# Side-chain swaps in a minibinder against mitochondrial rRNA methyltransferase 2

Target, mitochondrial rRNA methyltransferase 2 from Neoptera: MLTKPNLRCFSTCRTLFKETPTNLKGRKKSSQEWLTRQLKDPYVEKSRLENYRSRSAFKLIEIDDKFKFLRPGNIIIDCGASPGGWTQVAAQRCNADGKDTNSDIGTVVGIDLIRIHPIPGTILLSPMDFTKVSTQEKIQQCLNGKPVDVLMSDMAPNATGVAVLDHERIIDLVVQALRFALQVSRPGGSFLAKIWNGAQMQNLMNELERFYQTVHIVKPPASRKDSAEIYFYCQGFKGLKARPSQ

Starting design, a 74-residue minibinder: MKYEYLFDISATSLDGSSSVTMALYQNKDGNYRVKSVSDDPANRYIFTFLGLRYKVELDDDGNTISIEFLKRKQ

The site centers on a target strand running from Gly121 to Leu125, preceded by the nonpolar loop residues Pro118, Ile119 and Pro120. It also takes in a helix bearing Lys138, Gln141, Cys142 and Leu143, the adjoining Asn144 and Lys146, and loop residues from Ala96 to Ile105, including the acidic Asp97 and Asp104.

The starting binder meets this surface with Leu6, Phe7 and Ser10 on strand 1, Ser19 on strand 2, Thr48 and Phe49 on strand 4, Arg53 on strand 5, and the loop residues Leu50 and Arg72. Each step makes one swap in the current lead, meaning the best design so far, and is judged against it. All structures and binding changes are computed predictions for each variant, not measurements.

## Step 1: Ser19→Val

After Ser19→Val, the binder is predicted to hold the target far more tightly than the starting design does. On strand 2, serine rests against the target's Pro118 and Pro120. Valine keeps both contacts and adds Ile119 between them. Its branched hydrocarbon side chain probably suits this nonpolar loop better than a small hydroxyl group does. This variant becomes the current lead.

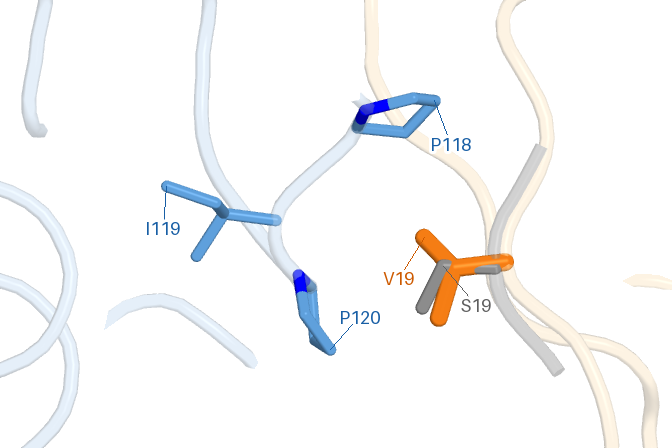
Ser19→Val beside target Pro118, Ile119 and Pro120, with the old side chain in gray, the new one in orange and target residues in blue. Here and below, any dashes link polar atoms that lie close in one sampled model; the description keeps to bonds found in a majority of the models.

## Step 2: Phe49→Arg

In a word, the prediction for Phe49→Arg is worse, and by a wide margin. The phenylalanine on strand 4 lies against the target's Ile123, whereas the arginine variant cannot be placed reliably on the target. Trading a hydrophobic contact for a charge may be costly in this sequence, but there are no dependable new contacts to confirm that. The current lead keeps Phe49.

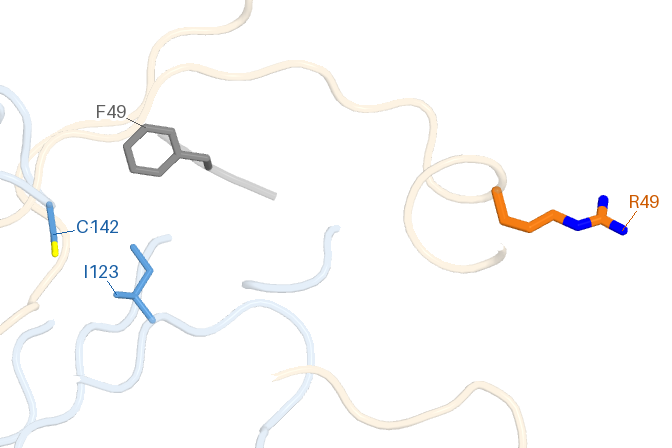
Phe49→Arg near target Ile123 and Cys142, with the variant overlaid on the earlier design's pose.

## Step 3: Ser10→Asn

According to the prediction, Ser10→Asn makes the binder worse at holding the target. Serine, on strand 1, touches the target's Pro118 and hydrogen bonds to the backbone of Ile119 and Thr122, while its own backbone pairs with Thr122. Asparagine retains Pro118 and bonds with Gly121 and Thr122, but gives up the bond to Ile119.

The binder also shifts: its Thr12 reaches target Pro120, while its Phe7 and Val19 leave target Lys138 and Ile119, respectively. The larger side chain seems to fit only at its neighbors' expense, and Ser10 stays.

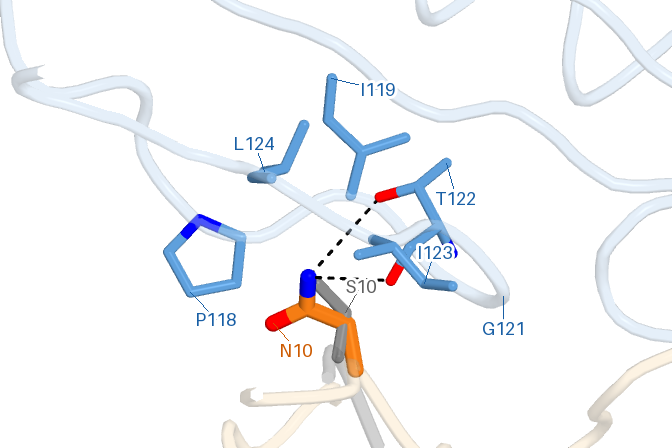
Ser10→Asn with target Pro118, Ile119 and Gly121 through Leu124.

## Step 4: Leu50→Tyr

In the Leu50→Tyr mutant, predicted target binding is roughly preserved. The loop leucine sits against the target's Leu143, Asn144 and Lys146. Tyrosine keeps the Asn144 contact, hydrogen bonds to the backbone of Gln141, and uses its own backbone to bond with Lys146. As the pose adjusts, binder Lys73 meets target Thr101 and binder Phe7 leaves target Lys138. The gains and losses appear to cancel, and the swap is not carried forward.

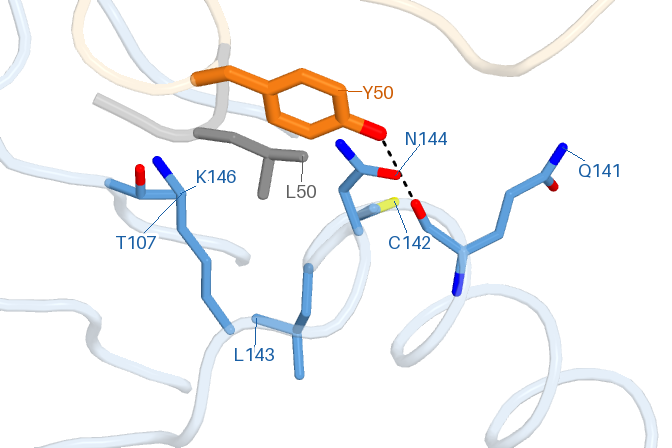
Leu50→Tyr among target Thr107, Gln141 through Asn144, and Lys146.

## Step 5: Gly51→Gln

After Gly51→Gln, the binder is expected to hold on more loosely than the current lead does. This loop glycine only grazes the target's Ile105 and Thr107. Glutamine leans on Ile105 and hydrogen bonds to its backbone, while binder Leu50 loses target Leu143. One possible reason the added contacts fail to help is that glycine allows a loop shape that other residues adopt less easily. Gly51 is retained.

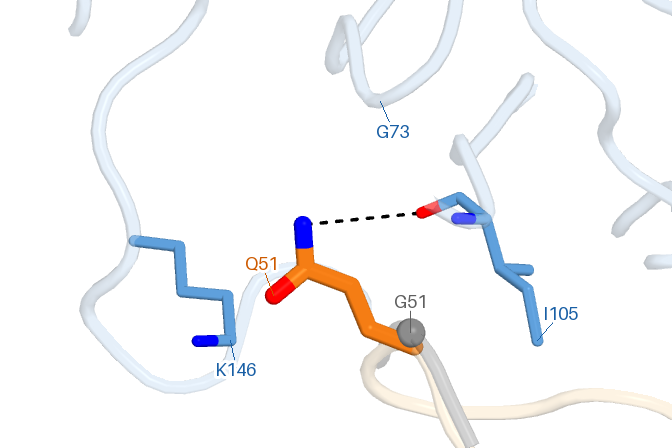
Gly51→Gln near target Gly73, Ile105 and Lys146.

## Step 6: Thr48→Trp

The computed verdict on Thr48→Trp is much worse. From strand 4, threonine hydrogen bonds to the backbone of the target's Ala96 and Gly121 and nestles against Asp97 and Ile105. With tryptophan, no trustworthy bound arrangement emerges. The bulky indole probably cannot fit a space suited to a small polar residue, and it lacks threonine's hydroxyl. The current lead is unchanged.

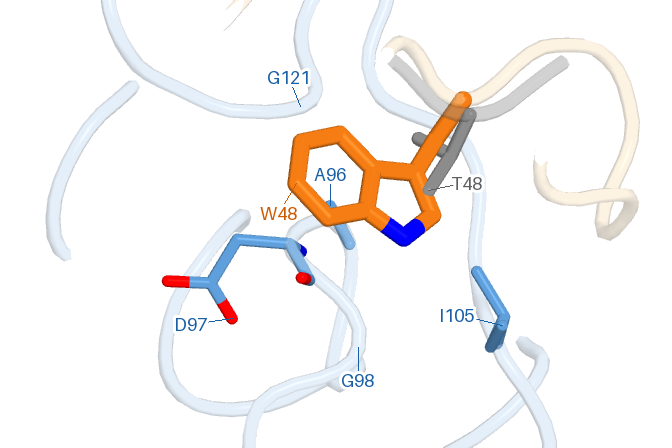
Thr48→Trp with target Ala96, Asp97, Gly98, Ile105 and Gly121.

## Step 7: Arg53→Asp

As modelled, Arg53→Asp makes the binder far worse at holding the target. Arginine extends from strand 5 to lie along the target's Gly98 and Ile105, but the aspartate variant has no well-defined position on the target. Aspartate is likely too short to reproduce that packing, and its negative charge may be repelled by the target's nearby Asp97. The swap is dropped.

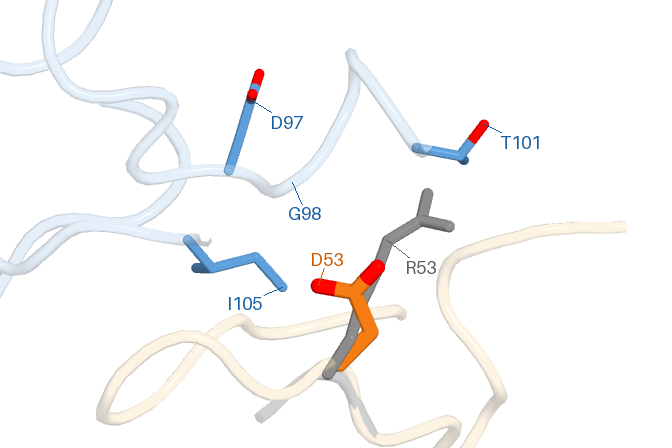
Arg53→Asp near target Asp97, Gly98, Thr101 and Ile105, with the variant overlaid on the earlier design's pose.

## Step 8: Arg53→Trp

In the Arg53→Trp mutant, predicted binding is diminished. Tryptophan covers the same target residues as arginine, Gly98 and Ile105, but the binder moves. Its Arg72 loses a salt bridge with target Asp104 and picks up a contact with target Thr101. A large side chain apparently preserves the local packing without replacing arginine's charge or flexibility. Arg53 stays.

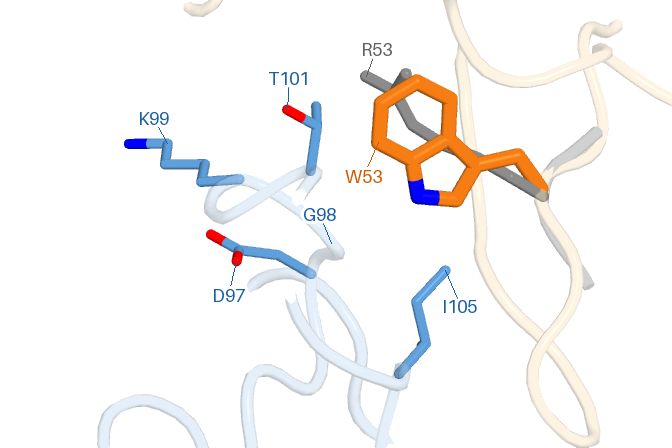
Arg53→Trp beside target Asp97, Gly98, Lys99, Thr101 and Ile105, with the old binder overlaid on the new pose.

## Step 9: Leu6→Phe

After Leu6→Phe, the modelled binder holds the target far more loosely than the current lead does. Leucine, on strand 1, contributes a hydrogen bond from its backbone to the target's Lys138. Phenylalanine keeps that bond and adds packing against Gln141, but the pose changes and binder Phe7 loses both of those target residues. The new ring seems to displace its neighbor from the helix, and it is not kept.

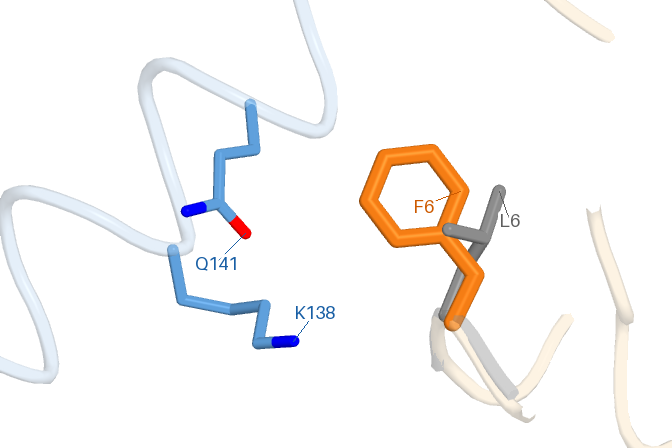
Leu6→Phe with target Lys138 and Gln141, with the old binder overlaid on the new pose.

## Step 10: Ser10→Met

Summed up briefly, the prediction for Ser10→Met is much worse. Methionine makes nonpolar contacts with the target's Pro118, Ile119 and Leu124, but serine's hydrogen bonds disappear, including the backbone pairing with Thr122. Binder Val19 also loses target Ile119, and binder Arg53 loses target Gly98. Together with the asparagine result, this suggests that the position needs both small size and a hydroxyl. Ser10 remains.

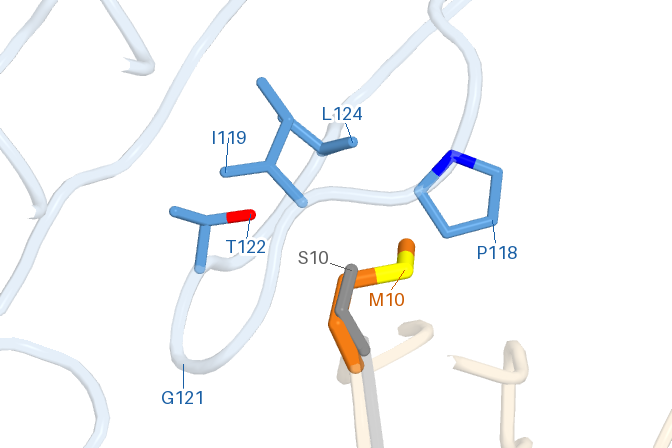
Ser10→Met among target Pro118, Ile119, Gly121, Thr122 and Leu124.

## Step 11: Leu6→Tyr

According to the prediction, Leu6→Tyr leaves the binder worse at holding the target. Tyrosine retains leucine's backbone bond to target Lys138, and it both rests on target Gln141 and hydrogen bonds to that residue's backbone. As with phenylalanine, the binder shifts and its Phe7 loses both helix residues. The extra hydrogen bond may explain the smaller penalty, but either ring appears to disturb Phe7. Leu6 stays.

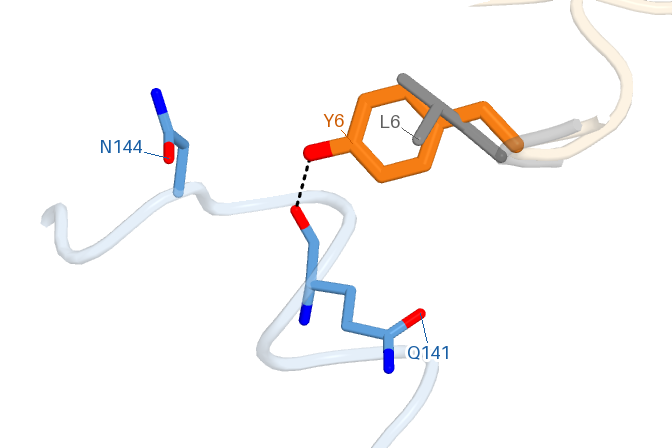
Leu6→Tyr near target Gln141 and Asn144.

## Step 12: Arg72→Ala

In the Arg72→Ala mutant, computed binding is essentially preserved. The loop arginine lies against the target's Asp104 and forms a salt bridge with it, whereas alanine only brushes Thr101. The pose shifts, and binder Leu50 loses target Leu143. The salt bridge seems to add little, as is common for charge pairs that compete with water. The current lead stands.

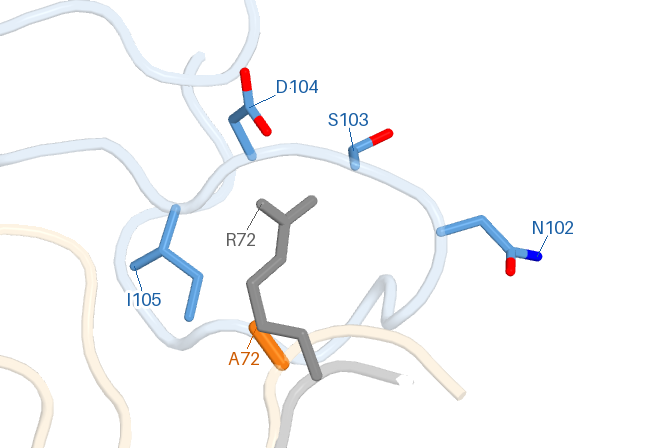
Arg72→Ala beside target Asn102, Ser103, Asp104 and Ile105.

## Step 13: Arg72→Glu

After Arg72→Glu, the binder is predicted to hold on about as tightly as the current lead does. Glutamate gives up the salt bridge with target Asp104 and finds no lasting partner. Again the binder moves and its Leu50 leaves target Leu143. Tolerance of even a reversed charge suggests that the position is peripheral, and that losing this bridge does not by itself explain step 8. The swap is not adopted.

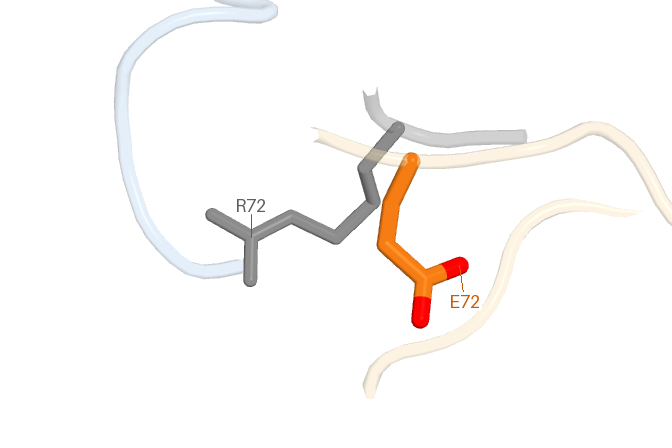
Arg72→Glu with the old binder overlaid on the new pose and no target residue close enough to draw.

## Step 14: Arg53→Glu

In a word, the predicted result of Arg53→Glu is worse. Where arginine lies along the target's Gly98 and Ile105, glutamate only skims Asp97 and Ile105 in an altered pose. It fares less badly than aspartate, perhaps because the longer chain has more freedom to position its charge. All three replacements are consistent with a preference for a long, positive side chain beside this acidic loop. Arg53 is retained.

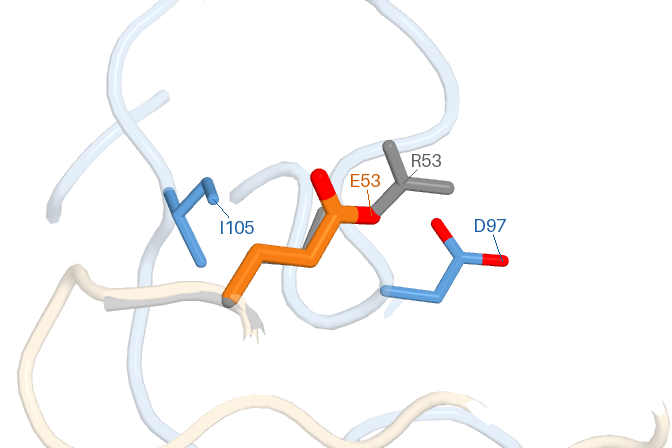
Arg53→Glu near target Asp97 and Ile105, with the old binder overlaid on the new pose.

## Step 15: Leu52→Lys

As modelled, Leu52→Lys makes the binder better at holding the target. At this strand 5 position, leucine and lysine alike make only glancing contact with the target's Ile105. The pose shifts and binder Leu50 loses target Leu143, so the contacts do not explain the gain. Lysine may be better suited to solvent exposure or to the acidic loop nearby. This variant, which also carries Val19, becomes the current lead.

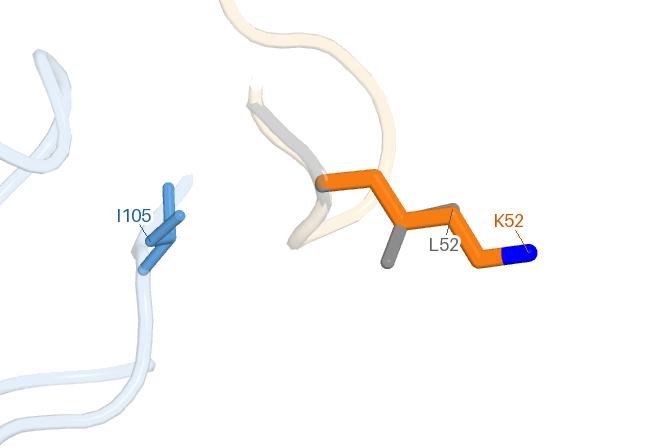
Leu52→Lys near target Ile105, with the old binder overlaid on the new pose.

## Step 16: Phe49→Arg

In the Phe49→Arg mutant, now made with Lys52 present, predicted binding is enhanced. Phenylalanine's contact with target Ile123 gives way to an arginine that rests on Cys142 and hydrogen bonds to the backbone of Gln141 and Cys142. The binder shifts, and its Phe7 leaves target Lys138. Carbonyl groups near the end of a helix are good partners for arginine, which may account for the gain.

The same swap is predicted to be far worse in step 2, and the two backgrounds differ only at binder position 52. Lys52 may favor a pose in which the arginine can reach the helix. The swap is kept.

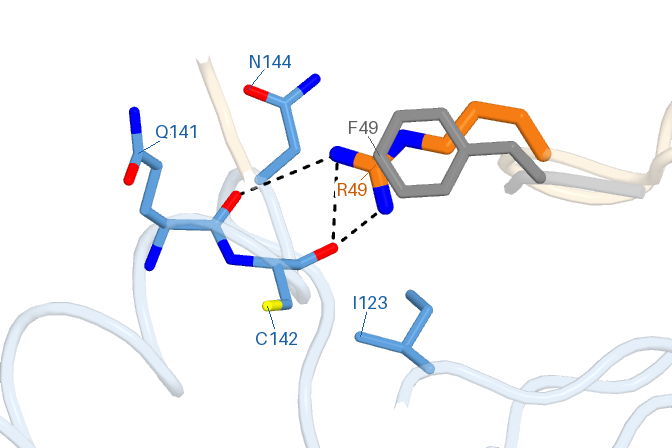
Phe49→Arg with target Ile123, Gln141, Cys142 and Asn144.

## Ser19→Val/Phe49→Arg/Leu52→Lys

The best design in the series carries Ser19→Val/Phe49→Arg/Leu52→Lys. It is predicted to bind far better than the starting design, and its interface is modelled with confidence.

Final sequence: MKYEYLFDISATSLDGSSVVTMALYQNKDGNYRVKSVSDDPANRYIFTRLGKRYKVELDDDGNTISIEFLKRKQ

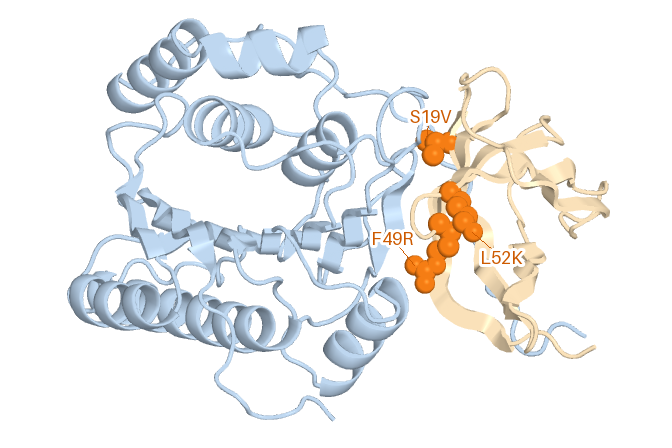
The whole final complex, with the target in pale blue, the binder in pale orange and the side chains that differ from the start as orange spheres.

## What the target wants from a binder

At the center of the site, the predictions favor small hydroxyl-bearing residues that bond to the target's backbone: binder Ser10 at target Ile119 and Thr122, and binder Thr48 at target Ala96. Around them they favor nonpolar packing, with binder Val19 on the target's Pro118 to Pro120 loop and binder Phe7 on target Ile123, Gln141 and Cys142, although Phe7 itself is never varied.

Arginine is the preferred residue among those tried at binder position 53, beside the acidic loop. Lysine is favored over leucine at 52, and arginine at 49 helps only in the background containing that lysine, so the two are best carried together. Binder position 50 accepts leucine or tyrosine, and position 72 tolerates losing or reversing its charge.

The predictions argue against aromatic rings at binder position 6, larger side chains at 10, tryptophan at 48, glutamine in place of Gly51, and acids or tryptophan at 53. They favor keeping neighboring contacts intact when adding a new one, since several swaps that gain contacts locally lose others and leave the whole design worse off.